Interviewer: What is the starting design, and how does it sit?

The target is a DsbA family protein from Myxococcus: MSPRTKRYTRKDLRLEWRPLDWDPEGASRCAECGPRHTLYVDPPARRSDLWRWGLHDGVPSQGGRGWLVTSGFMAEAGTLLQAQGMAEEAVRTLAEGLLAALNGGAR

The starting design is a 94-residue minibinder: KDLAKEAIKLLEGGDSKETIKYVKKLDSHIKKFNKEYGKGNKKKAKDHFEDGVYYLYSIANSMGAVPEKNKKEFVKVFYQFADVLKEQRKLLKQ

Predicted complex (target, then binder):
Amino acid sequence: MSPRTKRYTRKDLRLEWRPLDWDPEGASRCAECGPRHTLYVDPPARRSDLWRWGLHDGVPSQGGRGWLVTSGFMAEAGTLLQAQGMAEEAVRTLAEGLLAALNGGAR
Amino acid sequence: KDLAKEAIKLLEGGDSKETIKYVKKLDSHIKKFNKEYGKGNKKKAKDHFEDGVYYLYSIANSMGAVPEKNKKEFVKVFYQFADVLKEQRKLLKQ
């Protein structure tokens, strides 16, 4: 059995996800991730075949998405829920790695 | 009224060449939507709507390029563009 078979449920999500206020009928979602950052997921579209996540420096109340910090595609996501779960995990992995580096972790 | 000119003016003084390009592209696709929709070319109009949405999201992703002194006014213009695309979406549903 694979030690990591991830199927996300709503209970797995830690962030509060909501539609974009400037495109509420669209399929993209956002969740504030700390005091100045927001995590986004964007669906496959005409110009991109995969779900995409993006971490941005900016909060929704400031309008738009602010500055893109980092992003990635989620080839294994077939639904919004899976994209949201994978996005949270991607940011968690990034944050844990940065903290480990600053703390002299696995150097 | 001329949202693109207003947006470009508000982008002056920033590191904003790419964002100005997105504004121009968005404006172009809004105009092409109106032309094709008015002719009854719903398929082509839909393509322009989708490209317009792409460039709206590109602008949203590059809001950091807006000079801080202009950011509040630029956000208003951005929401006006978003409202134009909301109306186009309604038209395509008819």

Designer: All structures and binding outcomes here come from prediction, not measurement. The binder's third and fourth helices lie against target loops and strands. Binder L56, Y57, A60, F78, Y79, A82 and K86 gather around target W22, while binder E50 and D51 form salt bridges with target R46, and D51 also with R47. This design is our first reference.

Interviewer: What does N61H do in the opening round?

Designer: Predicted affinity is much lower. Binder N61, in helix 3, rests against target H56 and hydrogen-bonds to target R65. The histidine variant has no reliable modelled placement, so its contacts cannot explain the loss.

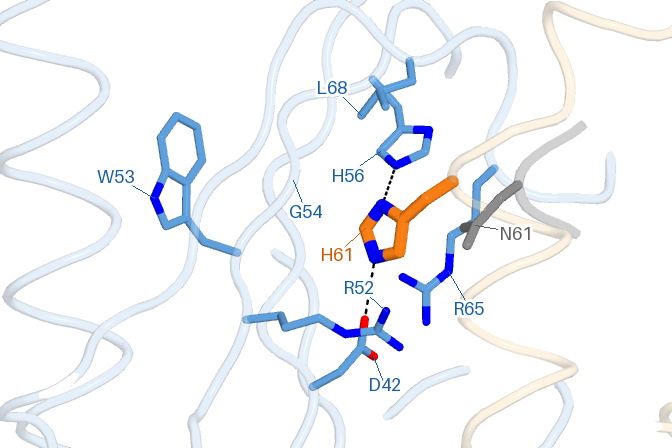
N61H near target D42, H56 and R65, with the old side chain gray, the new one orange and target residues blue. These views use one predicted model apiece and draw its polar contacts as dashes; only those that persist from model to model count as bonds in the text.

Interviewer: And A60N, next door?

Designer: It badly underperforms in silico. Binder A60 touches target W22 and R65, with a backbone-to-backbone hydrogen bond to R65. Asparagine still bonds to R65, but not backbone to backbone, and binder Y57 and N61 lose their contacts with it. The larger side chain may disturb this arrangement.

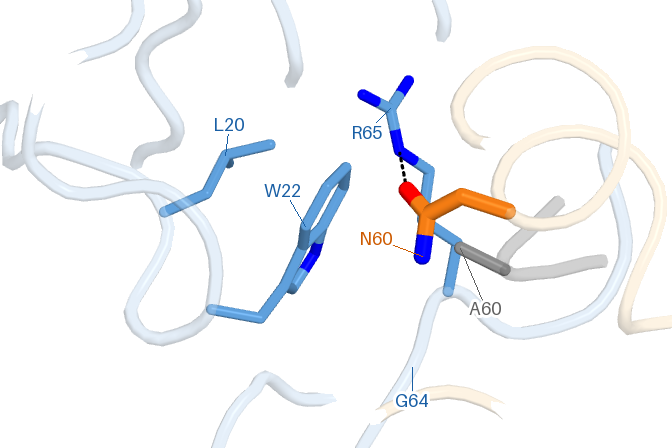
A60N beside target W22 and R65.

Interviewer: What about F49Y, also in helix 3?

Designer: Predicted binding is reduced. Neither ring contacts the target steadily, yet helix 4 loses some packing against target D21, W22 and P24. Any effect of the added hydroxyl is presumably indirect.

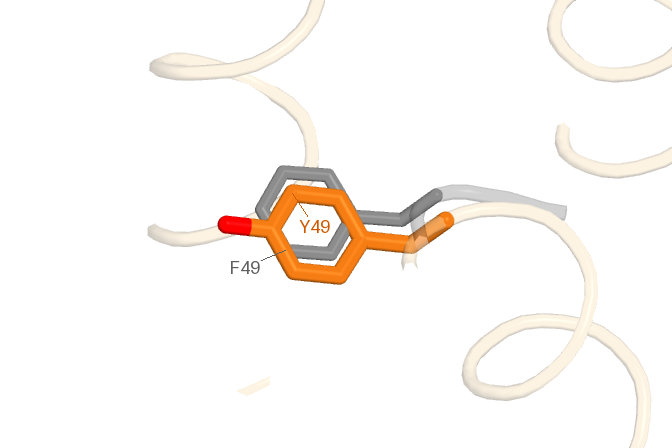
F49Y, with no target residue close enough to draw.

Interviewer: How does Y55Q+L56M+G64F fare?

Designer: The predicted effect is strongly negative. Binder position 55 loses a glancing contact with target R47, M56 stays on target W22, and F64 packs against target W67 where glycine made a backbone hydrogen bond. Binder D51 also loses its salt bridge to R47. No single mutation can be blamed, and the starting design remains the reference.

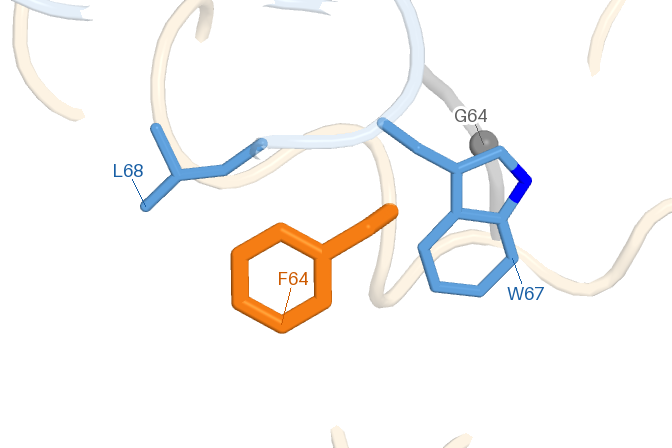
G64F beside target W67 and L68.

Interviewer: Next is Y57R+N61H+V66A. What happens?

Designer: This combination is expected to enhance affinity, and it becomes the reference. Binder Y57 lay among target L20, W22, D23, S28 and R65. Arginine keeps W22 and reaches target D42 and the P43 backbone, plausibly suiting this acidic neighborhood. Binder H61 packs on target Y40 and H56 and hydrogen-bonds to D42, H56 and the L68 backbone. Binder loop position 66 has no steady contact either way. Credit cannot be divided, but N61H evidently behaves differently in company.

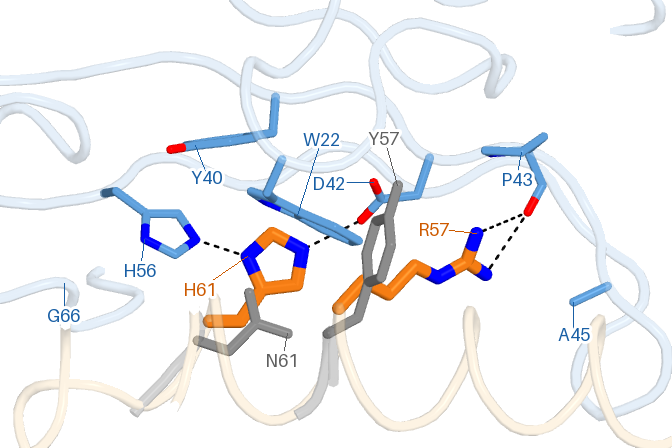
Y57R and N61H among target W22, Y40, D42, P43 and H56.

Interviewer: What does A60N do on this background?

Designer: Here it outperforms the reference in silico and is carried forward. Binder position 60 touches target W22 before and after, and binder K86 regains target P24. The backbone bond to target R65 disappeared in the previous round, so asparagine may no longer have that arrangement to disturb.

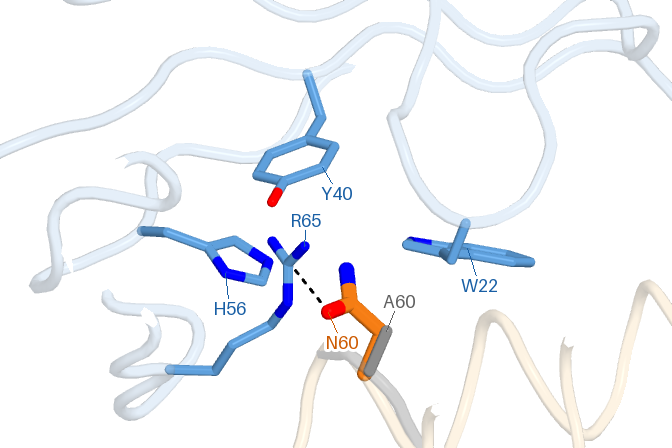
A60N with target W22, Y40, H56 and R65.

Interviewer: And D51W+S62L+A65I?

Designer: Predicted affinity is lower. Binder W51 packs against target R46 and R47 but cannot form aspartate's salt bridges. Binder positions 62 and 65, at the end of helix 3, both lose contact with target W67. Either loss could matter.

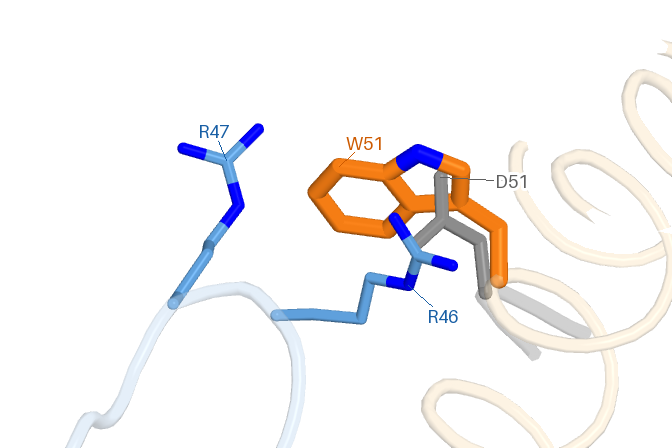
D51W beside target R46 and R47.

Interviewer: Moving to helix 4, what about F78L?

Designer: It is expected to reduce affinity sharply. Binder F78 lies against target W22, whereas leucine makes no steady contact, and binder K86 lets go of target W22 and P24. Leucine is hydrophobic too, so ring shape or reach probably matters.

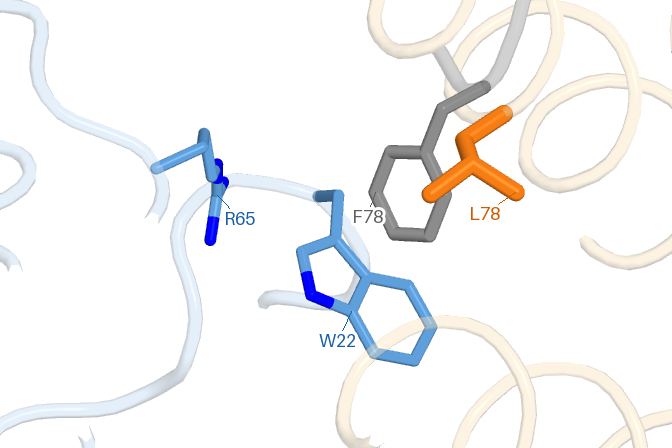
F78L near target W22 and R65.

Interviewer: What comes of E50Y?

Designer: The predicted effect is negative. Binder E50 lies along target R46, and tyrosine loses that contact. An acidic side chain likely suits the arginine better than a neutral ring.

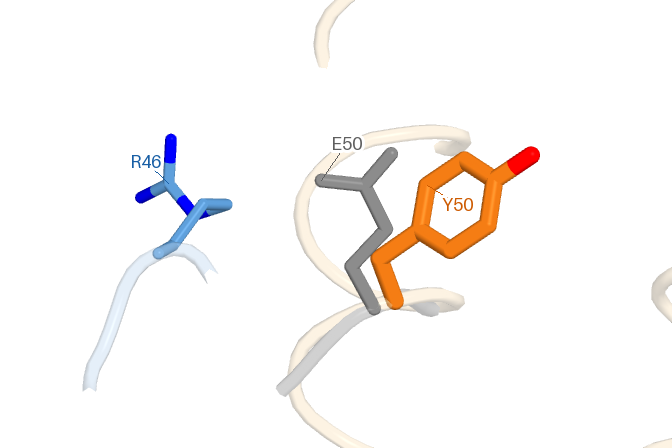
E50Y near target R46.

Interviewer: How about the charge reversal K72E?

Designer: Predicted binding is improved, making this the new reference. Binder position 72, in helix 4, has no steady target contact with either residue. Elsewhere, binder F49 gains packing on target P24 and E25, but binder R89 and K93 lose salt bridges to target D23 and E25, and binder E50 nears the like-charged E25. These mixed changes offer no clear explanation.

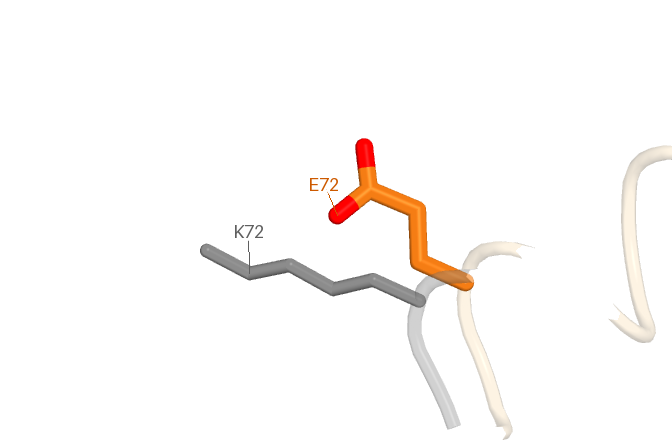
K72E, with no target residue near enough to show.

Interviewer: What does L56F+K71L+L85V give?

Designer: Much lower predicted affinity. Binder F56 keeps target W22 but loses P24, and binder V85 also leaves P24, only grazing target D23. Binder L71 trades lysine's hydrogen bond to the target R65 backbone for packing on target W67. Binder F49 leaves P24 as well, so uncovering that proline may contribute, though the mutations are not separated.

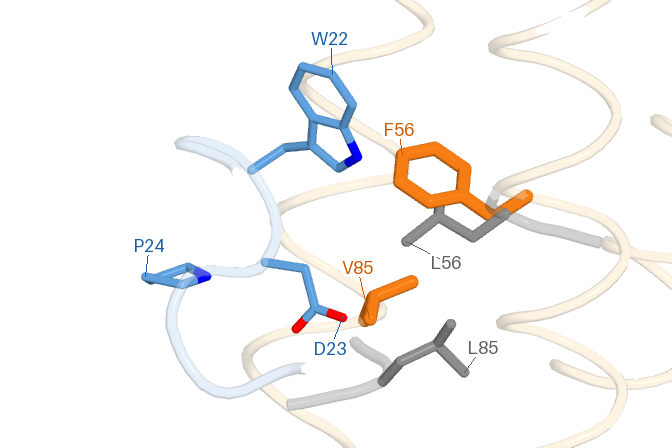
L56F and L85V around target W22, D23 and P24.

Interviewer: And E50D?

Designer: Predicted binding is essentially unchanged, and the reference stays. Like glutamate, binder D50 touches target R46 and sits near target E25, although binder V53 loses its E25 contact. Keeping the charge seems to matter more than keeping the length.

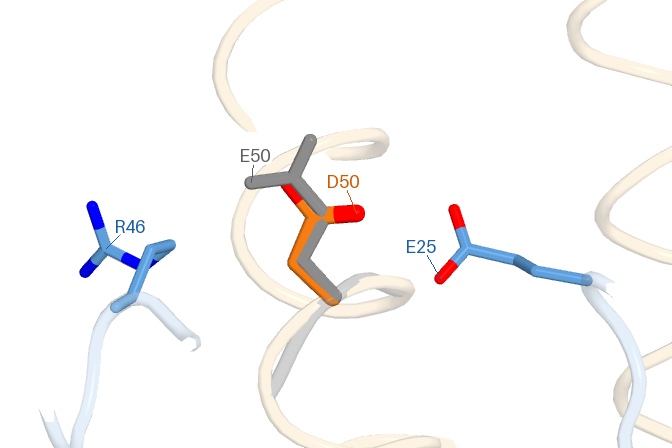
E50D with target E25 and R46.

Interviewer: What is the result for Y54F+R57P+Y79F?

Designer: It underperforms by a wide margin in silico, and no dependable pose emerges. In the reference, binder Y54 packs on target A45, R47 and S48, binder R57 forms salt bridges with target D23 and E25, and binder Y79 hydrogen-bonds to target D21. The mutations remove two hydroxyls and a charge, and proline tends to break helices. Any of these could contribute.

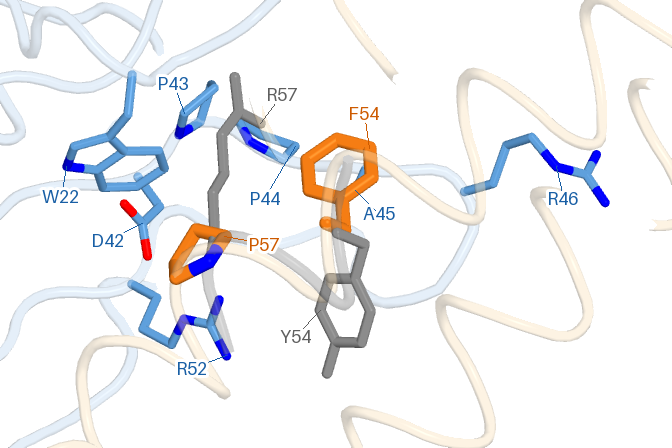
R57P and Y54F laid onto the earlier design's pose, near target W22, D42, P43, A45 and R46.

Interviewer: What about F78S?

Designer: Predicted binding is greatly reduced. Binder S78 gives up target W22 and only brushes target R65. The pose shifts, with binder F49 leaving target P24 and E25. Returning salt bridges from binder R89 and K93 apparently cannot make up for the missing ring.

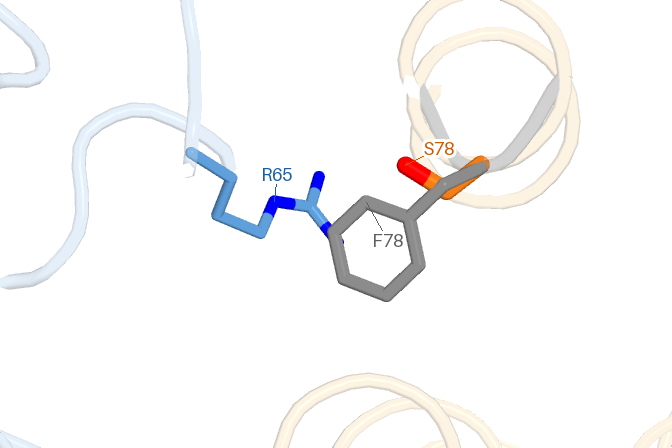
F78S near target R65, with the old binder laid onto the new pose.

Interviewer: And D51N, which keeps the size but drops the charge?

Designer: The predicted effect is heavily negative. Binder D51's salt bridges with target R46 and R47 give way to a hydrogen bond to R47, and binder F49 again leaves target P24 and E25. This single mutation suggests that the charge itself is important, consistent with the combination containing D51W.

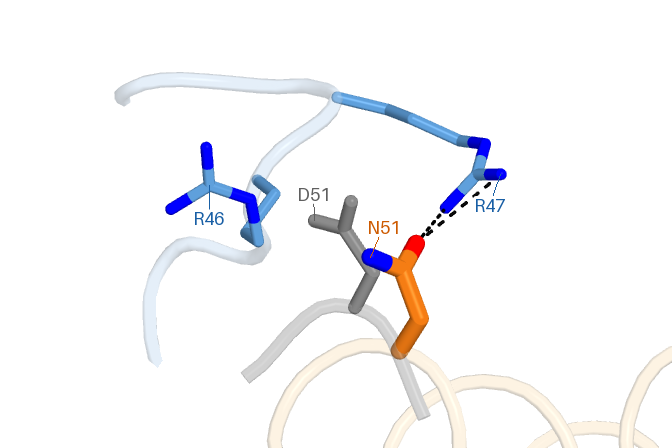
D51N facing target R46 and R47.

Interviewer: How does F78V do?

Designer: Predicted affinity is far lower. Binder V78 makes no steady contact with target W22, and binder H61 stops packing on target H56. As with leucine and serine, a smaller side chain seems unable to reach the tryptophan.

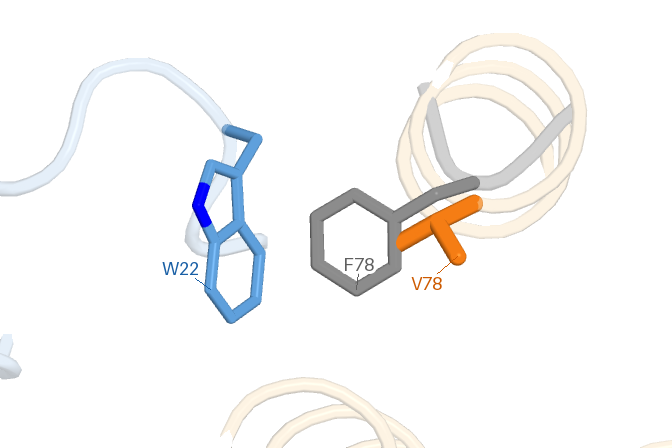
F78V near target W22.

Interviewer: And E50D+M63Q+G64S?

Designer: It is expected to reduce affinity. Binder D50 keeps glutamate's contacts. Binder positions 63 and 64 only skim the target loop from R65 to L68, before and after. Since E50D alone was neutral, suspicion falls on the other mutations, but the contacts do not show why.

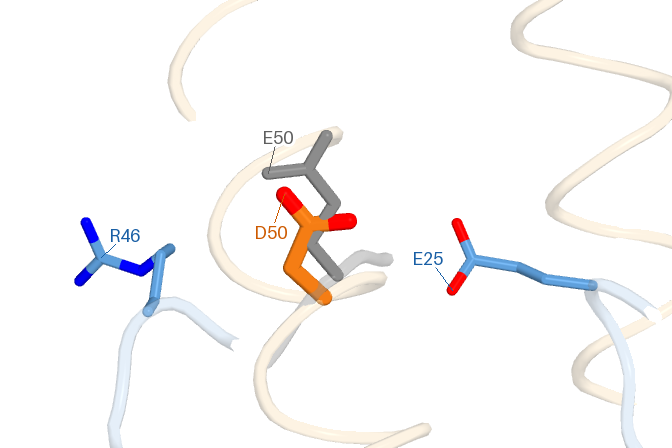
E50D alongside target E25 and R46.

Interviewer: Which design is best overall?

Designer: The reference from the K72E round, Y57R+A60N+N61H+V66A+K72E. Its predicted affinity is much higher than the starting design's, and its interface is confidently modelled.

Its sequence is: KDLAKEAIKLLEGGDSKETIKYVKKLDSHIKKFNKEYGKGNKKKAKDHFEDGVYYLRSINHSMGAAPEKNKEEFVKVFYQFADVLKEQRKLLKQ

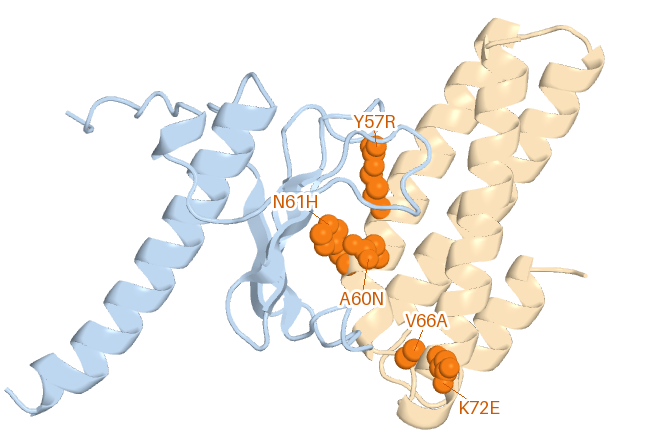
The final complex, with the target pale blue, the binder pale orange and side chains that differ from the start as orange spheres.

Interviewer: So what does this target want from a binder?

Designer: The predictions favor enclosing target W22, with phenylalanine at binder position 78, and a negative charge at binder 51 facing target R46 and R47. Either acidic residue serves at binder 50. They favor binder R57 and H61, introduced together with A66, with the arginine among the target's acidic residues and the histidine against target Y40, D42 and H56. Binder N60 is favored only on that background, and E72 helps without steady contact. Binder F49, L56 and L85 cover target P24, though their separate roles are less certain.

The predictions argue against shrinking binder 78, neutralizing 51, placing tyrosine at 50, or introducing H61 or N60 alone into the starting design.